# Side-chain changes in a nanobody designed against shikimate kinase

Target, bacterial shikimate kinase: MTDPILSLKERLSGRSIYLIGMMGSGKTSTGRPLAKRLGYGFVDADAVIEQVAGCTIPEIFERDGEAGFRSIESQVLNAISQRHSLVVATGGGVVTKPENWGQLHSGIVVWLDVNRAQLIERLRDDSTQRPLLQQPNPEAALDTLLQERRPLYGEADLTVVIKDESPDAVADGILQLLPTLIKDPTEQRER

Starting nanobody: QVQLQESGGGLEQAGDSLRLSCAASGLTSSSDNNGWFRQAPGKEREFVAYIGGYVEILYYTNSVKGRFTISRDNAKNTVYLQMNSLKPEDTAVYYCARTRYIRNPRNPNEYDYWGQGTQVTVSS

Predicted complex (target, then binder):
Amino acid sequence: MTDPILSLKERLSGRSIYLIGMMGSGKTSTGRPLAKRLGYGFVDADAVIEQVAGCTIPEIFERDGEAGFRSIESQVLNAISQRHSLVVATGGGVVTKPENWGQLHSGIVVWLDVNRAQLIERLRDDSTQRPLLQQPNPEAALDTLLQERRPLYGEADLTVVIKDESPDAVADGILQLLPTLIKDPTEQRER
Amino acid sequence: QVQLQESGGGLEQAGDSLRLSCAASGLTSSSDNNGWFRQAPGKEREFVAYIGGYVEILYYTNSVKGRFTISRDNAKNTVYLQMNSLKPEDTAVYYCARTRYIRNPRNPNEYDYWGQGTQVTVSS
């Protein structure tokens, strides 16, 4: 029996896939087709945060500041990590709190790496919905965040360098390489 | 019909940086799969880093994450390994490898073409 997707699902044993990366990296647009291909559920962690808080993320920032947002973010991530068989689109700053990595490591972490020029282009239409970019020079703010976060994103299990590929192509590429991260049940390996 | 040539190896001190190059010639594709492997004396060849595919995916062994960066320049048909914060444990002959189709980038038997190797020596 050699259905590649069925074999992959068995080897995953319900482990979730966490997509990390800067705002604008396509975590949702890639995450939905990836989940569909795996037969997994899809979760947007930022949407769950808004559901739990009863308000939008900008309103959380205004009311409670970044620290308040990060606290809710960590609680939501912890709840998500206790479920299984999900593709999770995470917020761009989830990697900045060390305790979140314990939950991320419960699954497989994939970094969607989009270069600066593409991030600026993708965020041009949406920057007003991003509290950390609401300042006089949004590009400088993005540069600061990117510089701070790239070392953290680099802790991912896989990195996908996205240029102009469609979300479907990106999902296919991730699926092709996921088996690399999983011991074959018939193999014994020591690191 | 592919030939690979590594260059850039040498003797370094711990904490130093070194950049390896792997120039390819022959019938190659920009979506080929490329890997770096290394072999220390008396040890088996071990996987270091991977870059490849139509959608460019990078993957590293855990001991080099954050210190090594794999990249490629398709115009020059060259793959690079930037090695920062070198440690004595990085001492090995480094081999580049290339293949059109791959299932497991860590498995050296899946690569069709290999370079001759370049020595990297890191003293403490």
């Amino acid at each position: 029996m050699t259905d590649p997707i069925l074999s992959l699902k068995e080897r995953l044993s319900g482990r979730s896939i966490y997509l990390i990366g800067m705002m604008g990296s396509g975590k949702t647009s890639t995450g939905r087709p990836l989940a569909k291909r795996l037969g997994y559920g899809f979760v947007d962690a930022d949407a769950v945060i808004e559901q739990v808080a009863g308000c939008t993320i900008p309103e959380i920032f205004e009311r409670d500041g970044e620290a308040g947002f990060r606290s809710i973010e960590s609680q939501v991530l912890n709840a998500i990590s206790q479920r299984h068989s999900l593709v999770v689109a995470t917020g761009g700053g989830v990697v900045t709190k060390p305790e979140n990595w314990g939950q991320l490591h419960s699954g497989i972490v994939v970094w969607l790496d989009v270069n600066r020029a593409q991030l600026i282009e993708r965020l041009r239409d949406d920057s007003t919905q991003r509290p950390l970019l609401q300042q006089p020079n949004p590009e400088a703010a993005l540069d600061t965040l990117l510089q701070e976060r790239r070392p953290l994103y680099g802790e991912a299990d896989l990195t996908v360098v996205i240029k102009d590929e469609s979300p479907d192509a990106v999902a296919d590429g991730i699926l092709q390489l996921l088996p690399t991260l999983i011991k074959d049940p018939t193999e014994q390996r020591e690191r | 019909q592919v030939q690979l040539q590594e260059s850039g190896g040498g003797l370094e001190q711990a904490g130093d940086s070194l950049r390896l190059s792997c120039a390819a010639s022959g019938l190659t594709s920009s979506s080929d799969n490329n890997g770096w492997f290394r072999q220390a004396p008396g040890k088996e060849r071990e996987f270091v880093a991977y870059i490849g595919g139509y959608v460019e995916i990078l993957y590293y062994t855990n001991s080099v994450k954050g210190r090594f960066t794999i990249s490629r320049d398709n115009a020059k048909n060259t793959v690079y390994l930037q090695m920062n914060s070198l440690k004595p444990e990085d001492t090995a002959v480094y081999y580049c490898a290339r293949t059109r189709y791959i299932r497991n980038p860590r498995n050296p038997n899946e690569y069709d073409y290999w370079g001759q190797g370049t020595q990297v020596t890191v003293s403490s």

The site comprises the target's strand L158–V161, its flanking loops and the helical stretch from A169 to L181. The binder's CDR2 pairs with the strand, while CDR3 lies near T180. Numbering is sequential along each chain, not an antibody scheme.

All structures and binding effects here are computed predictions, not measurements. Each design alters the reference, the best design so far, which is initially the starting nanobody. Changed residues are always the binder's, and their contact partners the target's.

## 1. E56L and L58F

In CDR2, E56 and L58 form backbone hydrogen bonds with V161 and T159, respectively, and E56 makes a salt bridge with K163. The variant's predicted hold is far looser than the reference's. No reliable binding arrangement emerges. Leucine cannot form the salt bridge, which may contribute.

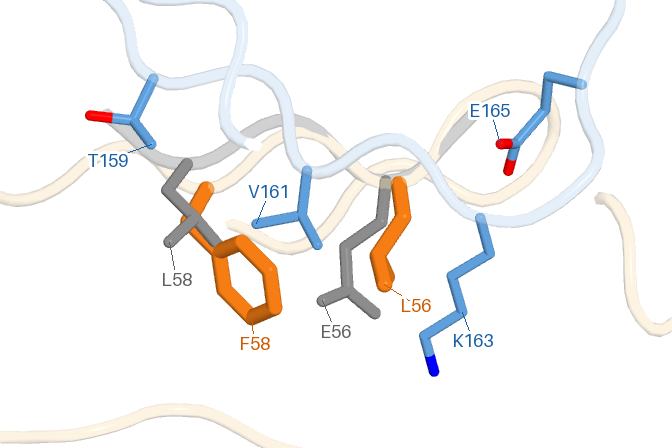
E56L and L58F near T159, V161 and K163, with old side chains gray, new ones orange and target residues blue. These views use one predicted model apiece and draw its polar contacts as dashes; some don't hold up in repeat predictions, and the text doesn't count them.

## 2. Y101R, R103Y and P105V

In CDR3, Y101 has no lasting contact, R103 grazes Q176 and T180, and P105 rests against L177 and T180. The changes appear to boost predicted binding, and this design becomes the reference. Y103 hydrogen-bonds to R11 and lies against P179, while V105 gains a backbone hydrogen bond to T180, plausibly because valine has the amide hydrogen that proline lacks. R101 makes no steady contact.

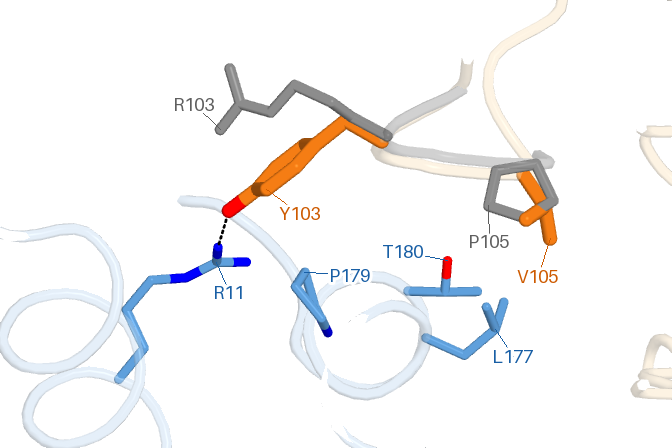
P105V and R103Y near R11, L177, P179 and T180.

## 3. I57D and Y59V

In CDR2, I57 covers V160, G173 and L177, and Y59 covers L158, T180 and L181. The modelled grip loosens greatly, and the variant's placement is uncertain. A charge on this largely nonpolar surface is probably costly, and valine lacks tyrosine's reach.

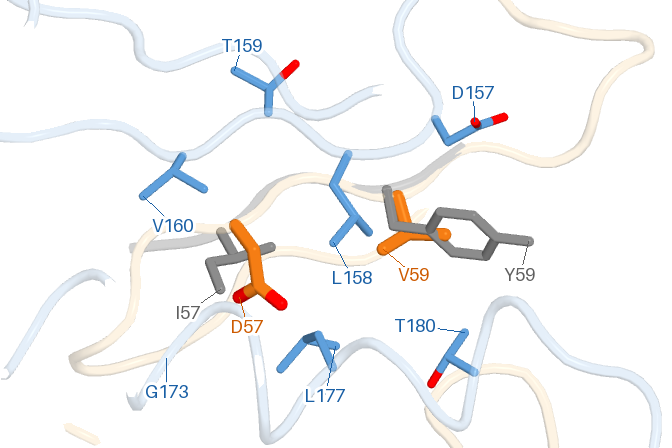
I57D and Y59V, superimposed on the earlier design's pose, near L158, V160, L177 and T180.

## 4. V55M and I57D

V55 touches E165, A169 and V170, near I57's nonpolar patch. The predicted hold is far looser, again without a dependable pose. Aspartate at 57 is the shared suspect, although methionine's effect cannot be separated.

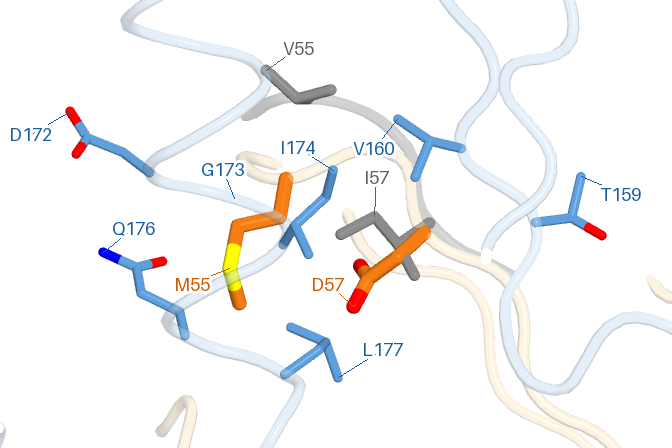
V55M and I57D, superimposed on the earlier design's pose, near V160, G173 and L177.

## 5. L58R and R106T

L58 lies across T159 and V161, while R106 in CDR3 contacts T180 and hydrogen-bonds to its backbone. The changes appear to compromise predicted binding severely, leaving no trustworthy pose. Arginine may suit the strand's uncharged side chains poorly, and threonine may be too short to replace R106.

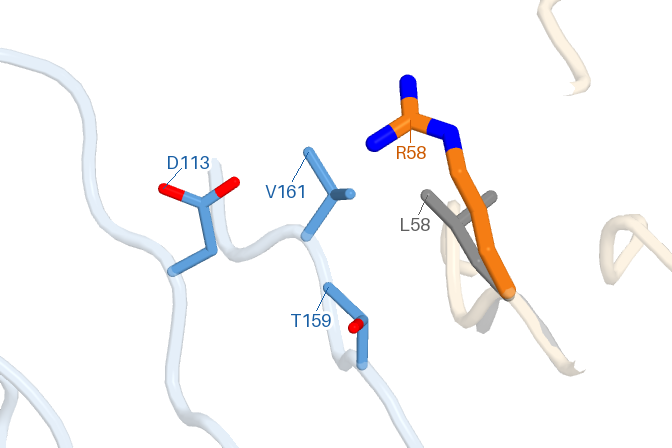
L58R, superimposed on the earlier design's pose, near D113, T159 and V161.

## 6. R106K and Y111W

R106 bonds to the T180 backbone, whereas Y111, also in CDR3, has no stable target contact. The modelled grip tightens, making this design the reference. K106 still leans on T180, here without the hydrogen bond, and W111 makes no steady contact. The contacts do not explain the gain.

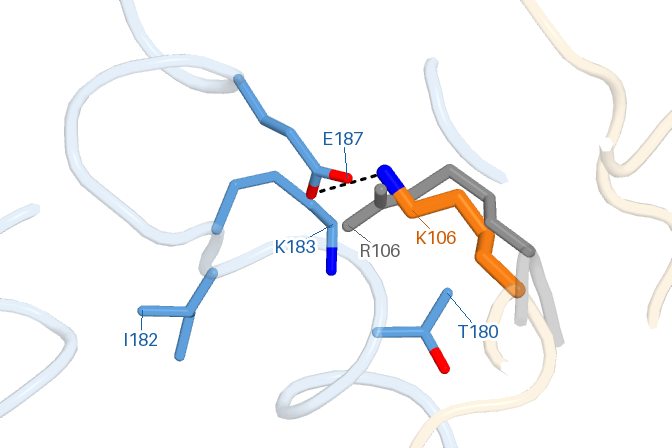
R106K near T180, I182, K183 and E187.

## 7. E56D, I102K and V105I

E56 contacts V161 and K163, I102 in CDR3 brushes Q176, and V105 bonds to T180. The predicted hold is far looser than the reference's. D56 keeps the backbone bond and salt bridge but loses packing against V161. K102 and I105 both touch T180, and I105 reaches L181, while Y59 and K106 lose their packing on T180. The shorter acid or crowding around T180 could be responsible.

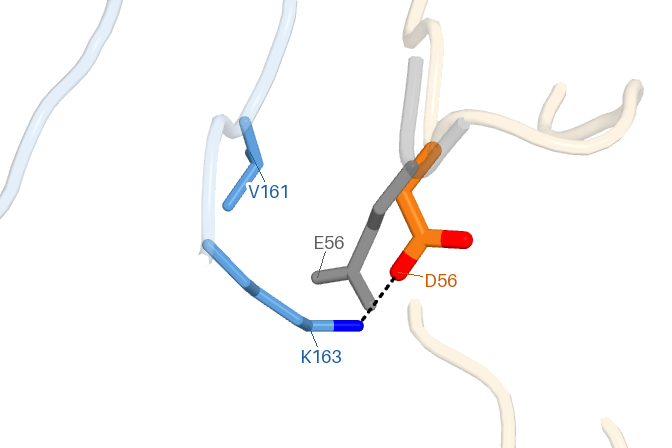
E56D near V161 and K163.

## 8. Y54W and Y103F

Y54 in CDR2 rests on A169, and Y103 engages R11, P179 and the T180 backbone. The changes appear to compromise predicted binding. W54 adds contact with D172, but F103 only skims Q176, P179 and T180. The missing hydroxyl probably costs the R11 bond, although tryptophan may share the blame.

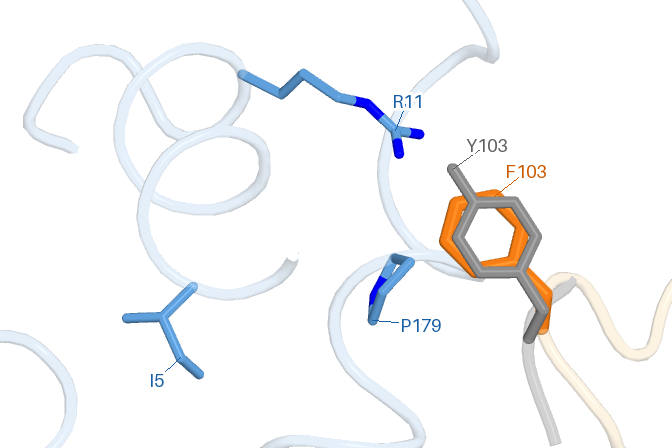
Y103F near I5, R11 and P179.

## 9. I102S, Y103I and V105Q

I102 grazes Q176, Y103 spans R11 and P179, and V105 sits against T180. The modelled grip loosens greatly. S102 and Q105 hydrogen-bond to Q176 and T180, respectively, and Q105 touches L177, but I103 has no lasting contact. The new polar bonds seem not to repay the loss of tyrosine.

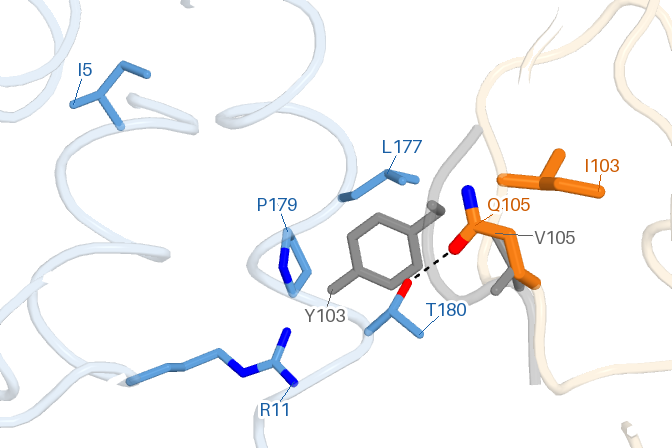
V105Q and Y103I near R11, L177, P179 and T180.

## 10. I57V, Y59A and I102T

I57 contacts L158, V160, G173, I174 and L177, Y59 covers L158, T180 and L181, and I102 brushes Q176. The predicted hold is far looser, with no well-defined pose. Smaller side chains at 57 and 59 probably leave the nonpolar patch underfilled.

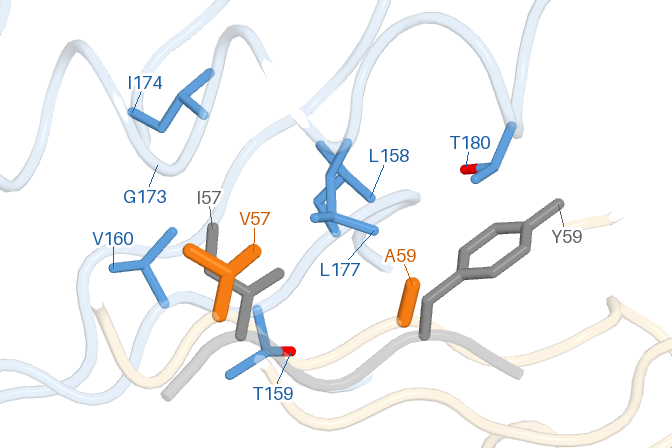
I57V and Y59A near L158, V160, I174, L177 and T180.

## 11. Y54G and I102P

Y54 lies against A169, and I102 has only marginal contact with Q176. The changes appear to boost predicted binding, and this design becomes the reference. G54 merely brushes E165, and P102 still grazes Q176. Contacts offer no explanation, but glycine might ease the CDR2 turn, or proline stiffen CDR3.

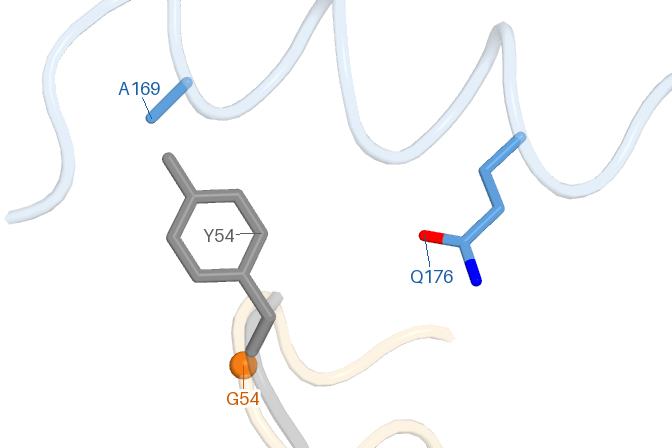
Y54G near A169 and Q176.

## 12. L58T and Y103D

L58 covers T159 and V161, and Y103 bonds to R11 and rests on P179. The modelled grip loosens greatly. T58 keeps its backbone bond but loses the packing, D103 only skims P179 and T180, and V105 loses L177. Despite its complementary charge, aspartate seems too short to reach R11.

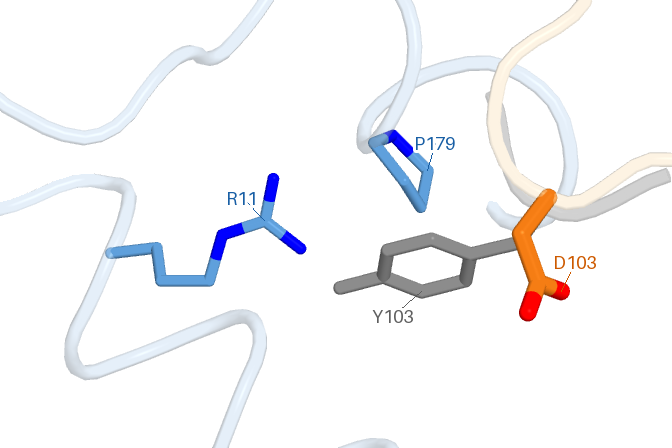
Y103D near R11 and P179.

## 13. I57Y, Y59F and Y103A

I57 and Y59 cover the patch around L158, while Y103 engages R11 and P179. The predicted hold is far looser than the reference's. Y57 adds L177 and a hydrogen bond to the V170 backbone, and the binder's K65 gains a salt bridge with D157. However, F59 loses L158, A103 only grazes T180, V105 loses L177, and V55 trades A169 and V170 for E165. The bulkier Y57 may displace CDR2, compounding the loss at 103.

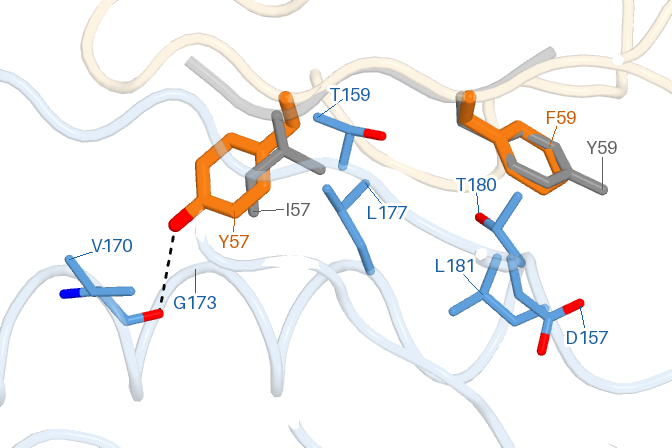
I57Y and Y59F near V170, G173, L177, T180 and L181.

## 14. R100L and V105I

In CDR3, R100 brushes Q176, and V105 contacts L177 and T180. The changes appear to compromise predicted binding. I105 retains valine's contacts, including the backbone bond, while L100 has no steady partner. These small differences leave the decline unexplained.

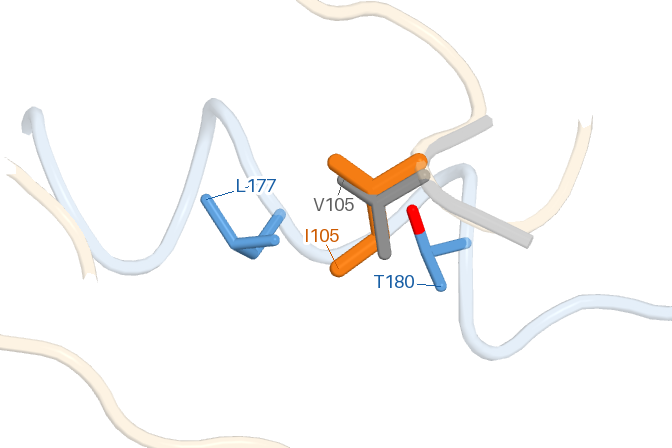
V105I near L177 and T180.

## 15. N33L, L58Y and Y103K

N33 in CDR1 grazes Q176, L58 covers T159 and V161, and Y103 engages R11 and P179. The modelled grip loosens greatly. L33 has no stable contact, Y58 keeps its backbone bond but packs only against V161, and E56 loses its packing there. K103 just skims P179 and T180, and its charge is probably unwelcome near R11.

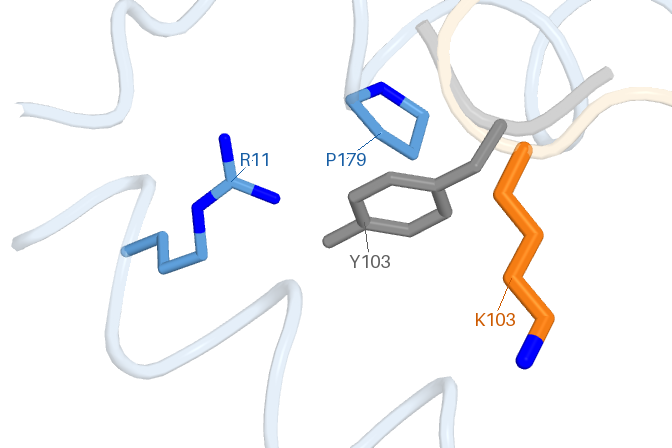
Y103K near R11 and P179.

## 16. N104D and V105S

N104 in CDR3 brushes T180, while V105 rests on L177 and T180. The predicted hold is far looser. D104 remains marginal, and S105 keeps the backbone bond and adds a hydrogen bond to T180 but loses the packing. Nonpolar contact probably matters here, although the new charge at 104 may also hurt.

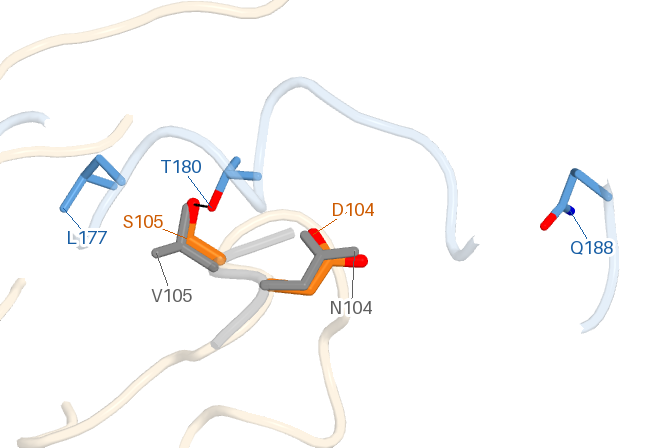
V105S and N104D near L177, T180 and Q188.

## 17. L58F and K106T

L58 covers T159 and V161, and in the current reference K106 both touches T180 and bonds to its backbone. The changes appear to compromise predicted binding. F58 keeps leucine's contacts, but T106 only grazes T180. V55 trades V170 for E165, and E56 and I57 lose packing against V161 and I174, respectively. The ring may nudge CDR2 aside, while threonine seems to lack lysine's reach.

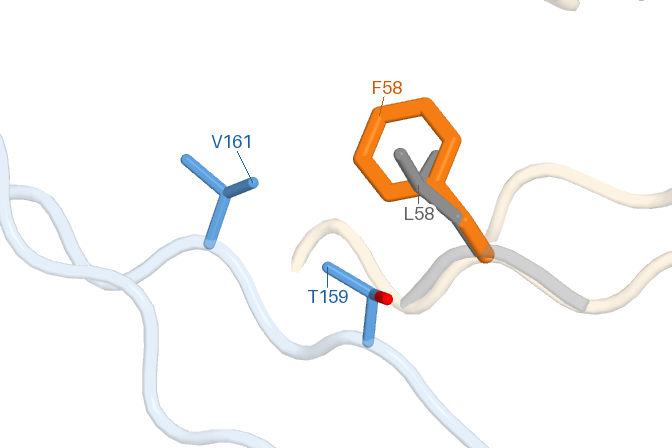
L58F near T159 and V161.

## The final design and what the target favors

Design 11 is the best overall, with a confidently modelled interface and far better predicted binding than the start. It carries Y54G, Y101R, I102P, R103Y, P105V, R106K and Y111W.

Final nanobody: QVQLQESGGGLEQAGDSLRLSCAASGLTSSSDNNGWFRQAPGKEREFVAYIGGGVEILYYTNSVKGRFTISRDNAKNTVYLQMNSLKPEDTAVYYCARTRRPYNVKNPNEWDYWGQGTQVTVSS

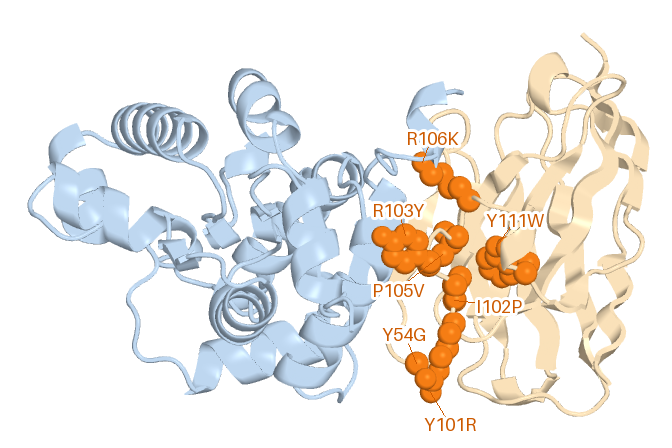
The final complex, with the target pale blue, the binder pale orange and side chains that differ from the start as orange spheres.

Because changes always came in groups, individual preferences are inferences. The predictions favor a CDR2 that pairs its backbone with the target's T159 and V161, with glutamate at binder position 56 reaching K163 and leucine at 58 lying across the strand. Isoleucine at 57 and tyrosine at 59 cover the nonpolar surface between strand and helix, flanked by the binder's V55 and Y50.

In CDR3, the predictions favor tyrosine at 103, with a ring for the target's P179 and a hydroxyl for R11. Position 105 suits compact, nonpolar valine against L177 and T180, and 106 suits a long basic side chain that reaches the T180 backbone.

They disfavor charge or altered size at 57 and 58, smaller residues at 59, replacing tyrosine at 103, and extra hydrogen bonds gained at the expense of packing.